The target is a lipocalin-like domain-containing protein from Alphaproteobacteria, possibly just one domain of it. The site for this 90-residue minibinder combines strands, loops and a short helical stretch. Every structure here, and every gain, loss or tie, is calculated rather than measured.

Target sequence: MGTINSQNSDVGLAEELIGVWWLLTREDVTADGSQRVDPTLGPNPQGILTYTSNRFAAQFMKRDRSEKMAPEPSTRGVNNTGAIDGYDAYFGTYEVKPSTGEVMHKLEGALDASNVGIEVSRQMNVEGDRLVIRLDTTTPAGEPITRTLTWRRIG

Starting binder: MDFDEDSEEFREFRRLFRRVLREFVRALKRQGIRIRLEKNGEAHFKRFFRQFLRRNPRYAPFREFLDSGTFLRLFREMMREDEEVRDYFR

Here is the predicted structure of the unmutated complex.
Amino acid sequence: MGTINSQNSDVGLAEELIGVWWLLTREDVTADGSQRVDPTLGPNPQGILTYTSNRFAAQFMKRDRSEKMAPEPSTRGVNNTGAIDGYDAYFGTYEVKPSTGEVMHKLEGALDASNVGIEVSRQMNVEGDRLVIRLDTTTPAGEPITRTLTWRRIG
Amino acid sequence: MDFDEDSEEFREFRRLFRRVLREFVRALKRQGIRIRLEKNGEAHFKRFFRQFLRRNPRYAPFREFLDSGTFLRLFREMMREDEEVRDYFR
């Protein structure tokens, strides 16, 4: 029988992150609160995110893939997606900084081959069966946005 | 290399390159991107630097420099001389 001995800060983000997550929302918002839709994944994309003790894998899919519409490479921000024909996928290792909620991902494989070997940080918070991920990036036109992804644990 | 390293033109180029590298590194740090110089590091640097140049057209002359034979040597010199640049790529 498990015992609750300290629930406020002793359960680390690294332990809470382990599992399988299903994408609920992916929303881009400008500094003044306006919403934007990332054309590479469209509104309400599907996604799955898996963390083991030392590995991660992420996949995203546009709901309507009947239109082949990829942003020009010259308009991608450094934190934009690497989606091709409405699909994005990457995997690798990661390191958690529990004191800040920062998770650094090292991409060992990616659909966009130019992203293999980069490291990207994301701000992450887990509360029970919900994971929230935030990052700063831009629209394809270069407009600053904050991207927030909300996930539900499914395993 | 094509430059006369004692020329004022070369000294001006080196000063500008140092400023451009600082701006580049700061832009990457703001977006949470880390480039390691080991495996694929030069290719990543060139890709992100070209993206940076596209967004900063006043630095367009550096596009040809990136493919020159002197780029890696001067970049290594900047890492020795500039703590901010060095710390980012450490």

Edits always refer to binder residues.

## Candidate 1

Q: Binder H44, in helix 2, hydrogen-bonds to the backbone of target V116 and rests on G117 and I118. What does L21->F/H44->Y/L74->F/R80->E do, given that the other three make no steady contact?

A: The predicted effect is strongly negative, and no reliable pose emerges. Tyrosine may be too bulky here, though the other edits could disturb the fold.

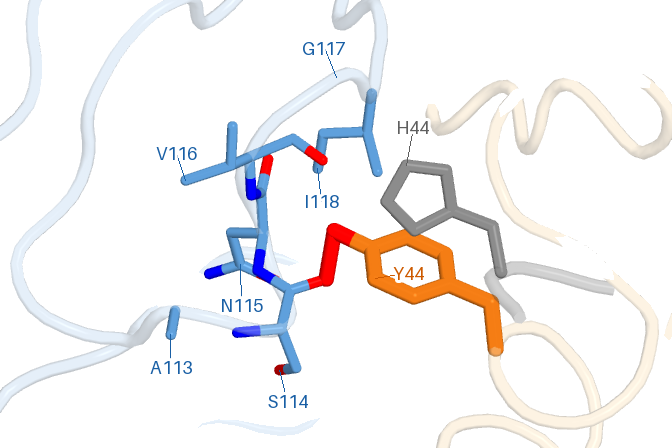
H44->Y near target V116, G117 and I118, with the old side chain gray, the new one orange and the target blue. Each close-up shows one of several predicted models, with close polar atoms joined by dashes; the discussion ignores those that don't recur across predictions.

## Candidate 2

Q: What about L37->Q/H44->Y/R50->Y/R54->A, where only H44 holds the target steadily?

A: It also ranks far lower, with its placement uncertain. The shared tyrosine is a suspect, but is never tested alone.

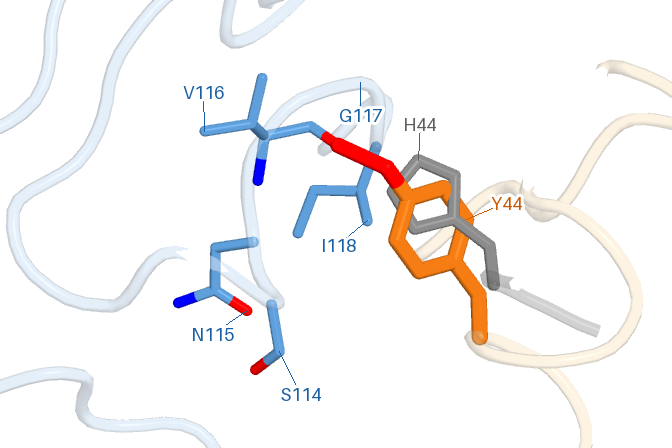
H44->Y beside target S114 through I118.

## Candidate 3

Q: Binder Q31, in helix 1, makes a backbone hydrogen bond to target N79, and F48, in helix 2, lies against I118. How does Q31->N/F48->Y fare?

A: It is expected to be a much weaker binder and finds no dependable pose. A hydroxyl may sit poorly beside nonpolar I118, or the shorter amide may matter.

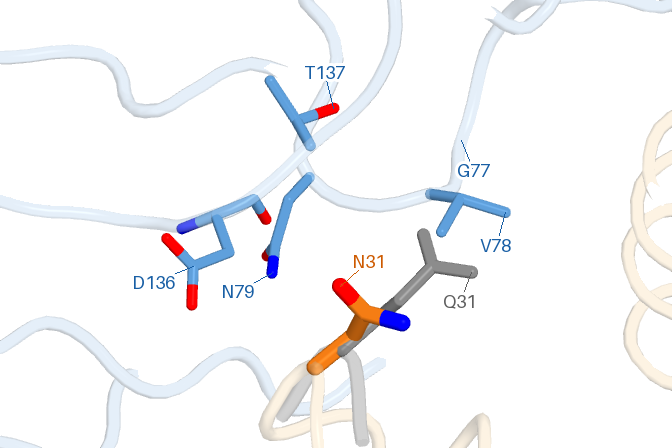
Q31->N near target N79 and T137.

## Candidate 4

Q: H44->M/Y59->L replaces the histidine bonded to target V116 and a loop tyrosine with no lasting contact. What follows?

A: It comes out behind in the prediction, without a convincing pose. Methionine cannot reproduce histidine's hydrogen bond, which may contribute.

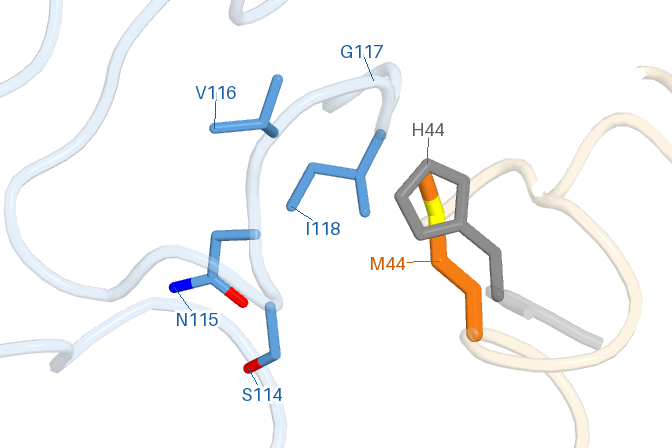
H44->M beside target V116, G117 and I118.

## Candidate 5

Q: Binder loop residue I33 touches target N79. In helix 2, R47 bonds to S114 and N115, F48 meets I118, and R55 grazes G77 and T138. What does I33->E/R47->Y/F48->P/R55->W do?

A: It is predicted to be very harmful, leaving the binding mode unresolved. Proline in mid-helix and a charge replacing isoleucine are both plausible causes.

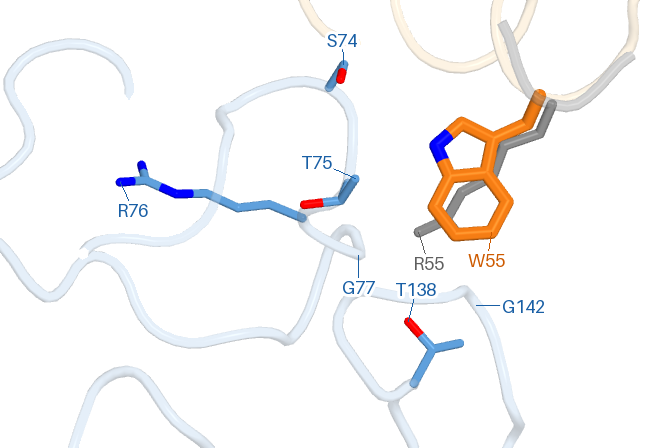
R55->W, laid onto the earlier pose, near target G77, T138 and G142.

## Candidate 6

Q: Q31->S/R55->Q alters the residue bonded to target N79 and the arginine skimming G77 and T138. How does it rank?

A: It ranks higher and becomes the best design so far. S31 keeps the backbone bond and packs against N79. Q55 hydrogen-bonds to target T138 and the backbone of T139 and P140, and rests on G142. Its amide, both donor and acceptor, probably suits these polar groups, although neither edit is isolated.

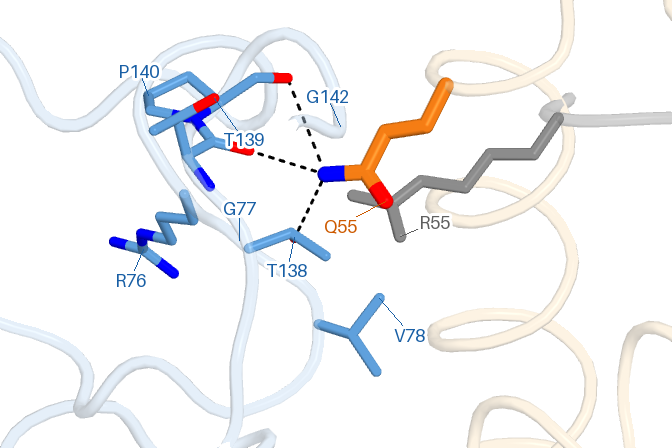
R55->Q beside target T138, T139, P140 and G142.

## Candidate 7

Q: Binder S31 now contacts target N79, and I33 touches V78 and N79. What happens with S31->L/I33->L?

A: The predicted effect is negative. L31 keeps the backbone bond but leans on T137, while L33 retains only V78. Reduced packing around N79 may be the cost.

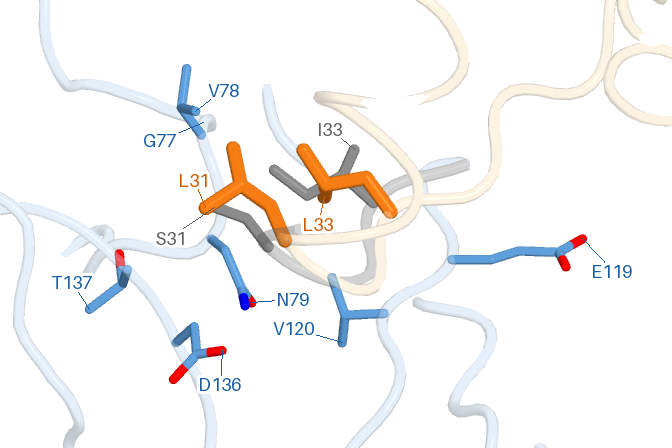
S31->L/I33->L near target V78, N79 and T137.

## Candidate 8

Q: Binder R30, in helix 1, brushes target D136, while Q55 bonds along T138 to P140. What does R30->I/Q55->S bring?

A: A weaker binder is expected. I30 still brushes D136, but S55 only grazes G142. Serine is probably too short to reach glutamine's partners.

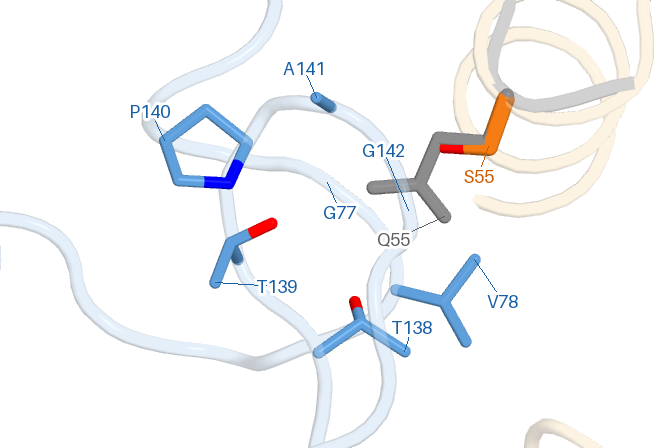
Q55->S near target T138 through G142.

## Candidate 9

Q: In the binder's loop, I33 meets target V78 and N79, and R34 pairs backbones with E119. R47 bonds to S114 and N115, and R54, also in helix 2, touches P73. How does I33->V/R34->A/R47->A/R54->K fare?

A: It falls far behind in the prediction, with no trustworthy pose. Trimming several contacting side chains at once probably removes too much interface.

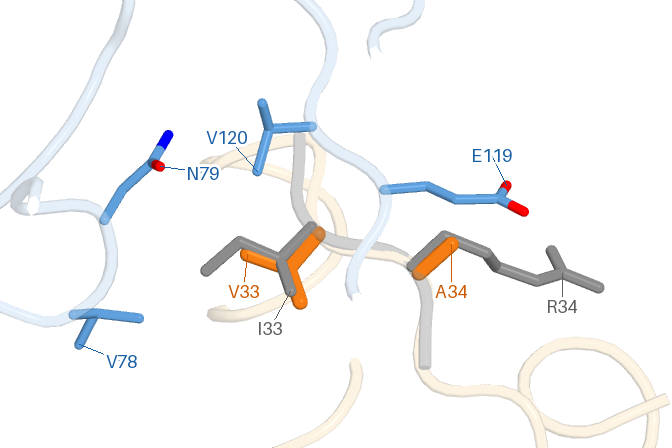
I33->V/R34->A, laid onto the earlier pose, near target V78, N79 and E119.

## Candidate 10

Q: L16->E/H44->P changes a noncontacting helix 1 leucine and the histidine against target V116, G117 and I118. What is the result?

A: The pair is predicted to be helpful and is carried forward. P44 packs on target S114 and I118, binder A43 gains S114, and E16 makes no steady contact. The V116 bond is therefore dispensable here. A compact ring may fit better than tyrosine or methionine, though E16 could contribute.

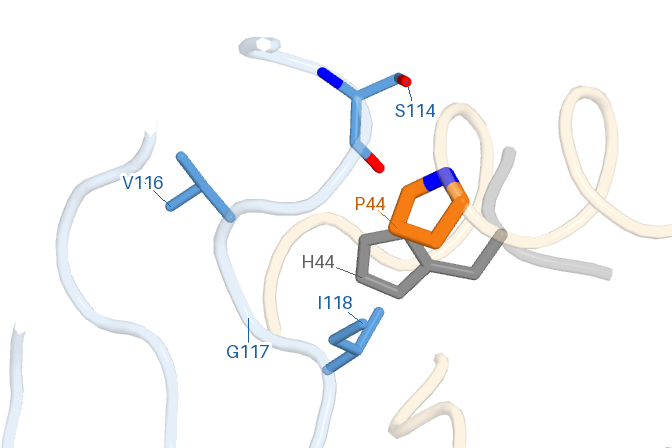
H44->P beside target S114 and I118.

## Candidate 11

Q: Binder S31 bonds to target N79, and A43, in helix 2, touches S114. In the loop, E38 has no steady partner and K39 sits near the like-charged target K106. What does S31->Q/E38->S/K39->E/A43->R do?

A: It comes out ahead in the prediction and is the new best design so far. The restored Q31 hydrogen-bonds to target T137, R43 spans A113 and S114, and S38 stays unengaged. E39 forms a salt bridge with K106, despite lying near negative E119. Turning repulsion into attraction likely helps, but the edits share the credit.

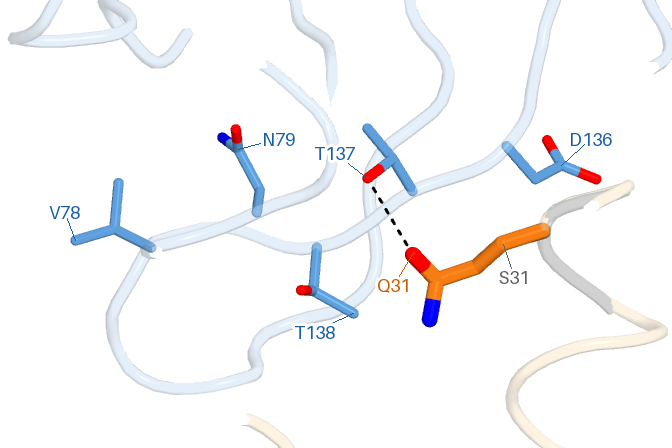
S31->Q near target N79 and T137.

## Candidate 12

Q: Binder E39 pairs with target K106, R43 covers A113 and S114, Q55 bonds along T138 to P140, and E64, in helix 3, has no steady contact. What about E39->K/R43->A/Q55->R/E64->R?

A: It ranks much lower. The K106 salt bridge disappears, A43 keeps only S114, and binder Q31 loses its bond to T137. R55 preserves glutamine's hydrogen bonds, so the damage may lie mostly elsewhere.

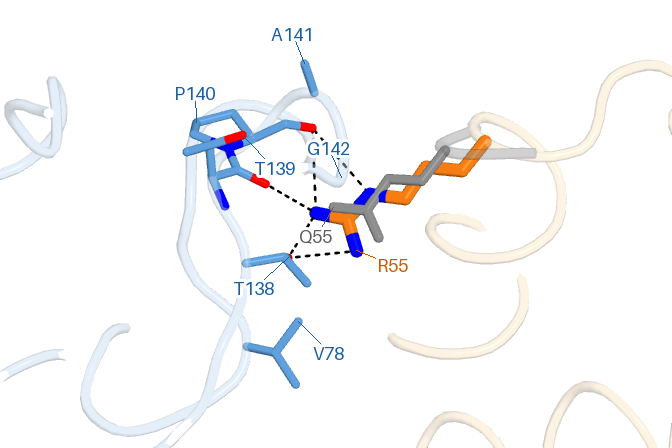
Q55->R beside target T138, T139, P140 and G142.

## Candidate 13

Q: Binder R47 now rests on target G77 and S114 and bonds to the N79 backbone, and F48 meets I118. R30 and R54 skim D136 and R76, respectively. How does R30->L/R47->L/F48->I/R54->Y fare?

A: The predicted effect is sharply negative. L47 keeps only S114, I48 makes glancing contacts, and Q55 loses its backbone partners. L30 still skims D136, and Y54 reaches P73. The smaller nonpolar residues at 47 and 48 probably loosen helix 2.

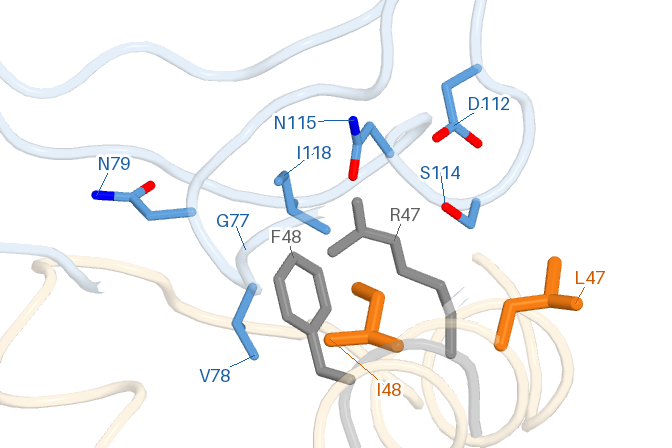
R47->L/F48->I near target N79, S114 and I118.

## Candidate 14

Q: R43->Q/Q55->N shortens the side chains on target A113 and S114 and along T138 to G142. What follows?

A: It is expected to be a far weaker binder. Q43 has no steady contact, and N55 touches G142 without hydrogen bonding. Asparagine keeps the amide, so reach appears to matter.

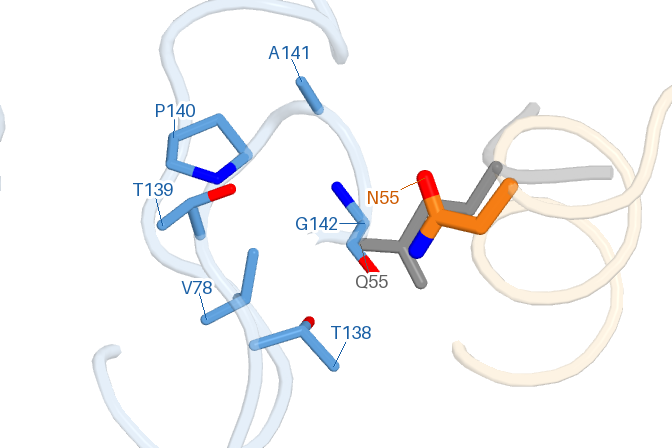
Q55->N near target T138 through G142.

## Candidate 15

Q: In the binder's loop, I35 grazes target I118 and R36 salt-bridges to E119. R43 covers A113 and S114, and Q55 bonds along T138 to P140. What does I35->M/R36->F/R43->F/Q55->N do?

A: It is predicted to be severely harmful, and no credible pose remains. Phenylalanine cannot pair with E119, and N55 may again fall short.

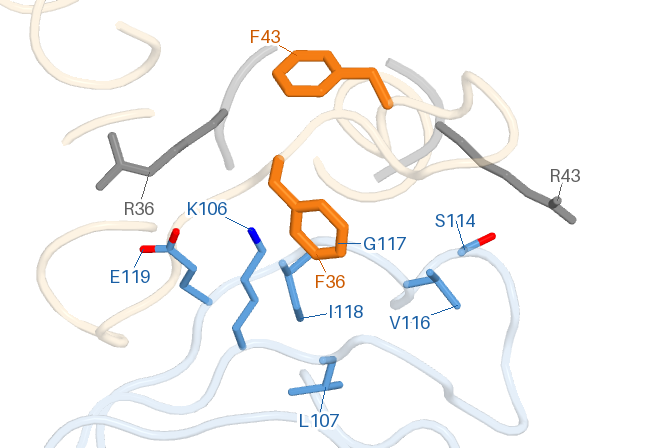
R36->F/R43->F, laid onto the earlier pose, near target S114 and E119.

## What the target wants

Candidate 11 is the best overall, ranking far above the start with a confidently predicted interface. Its net edits are L16->E/E38->S/K39->E/A43->R/H44->P/R55->Q.

Final binder: MDFDEDSEEFREFRREFRRVLREFVRALKRQGIRIRLSENGERPFKRFFRQFLRQNPRYAPFREFLDSGTFLRLFREMMREDEEVRDYFR

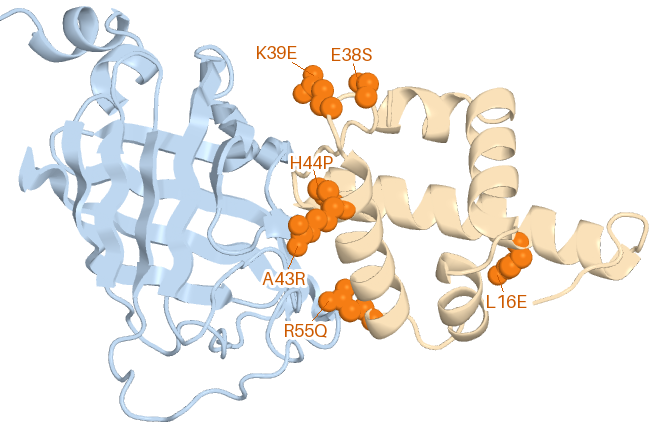
The final complex, with the target pale blue, the binder pale orange and changed side chains as orange spheres.

The predictions favor a binder loop that pairs its G32 and R34 backbones with target S121 and E119, offering a positive charge at 36 for E119 and a negative one at 39 for K106. Alongside, binder Q31 bonds to target T137 and I33 packs on N80.

In helix 2, they favor a long side chain at 43 over target A113 and S114, compact proline at 44, and phenylalanine at 48 against I118. Binder R47 and Q51 supply hydrogen bonds to the N79 backbone, and position 55 calls for a polar side chain long enough to reach target T138 to P140.

Although no edit is tested alone, the predictions discourage tyrosine or methionine at 44, lysine at 39, short residues at 55, and replacing R47 or F48.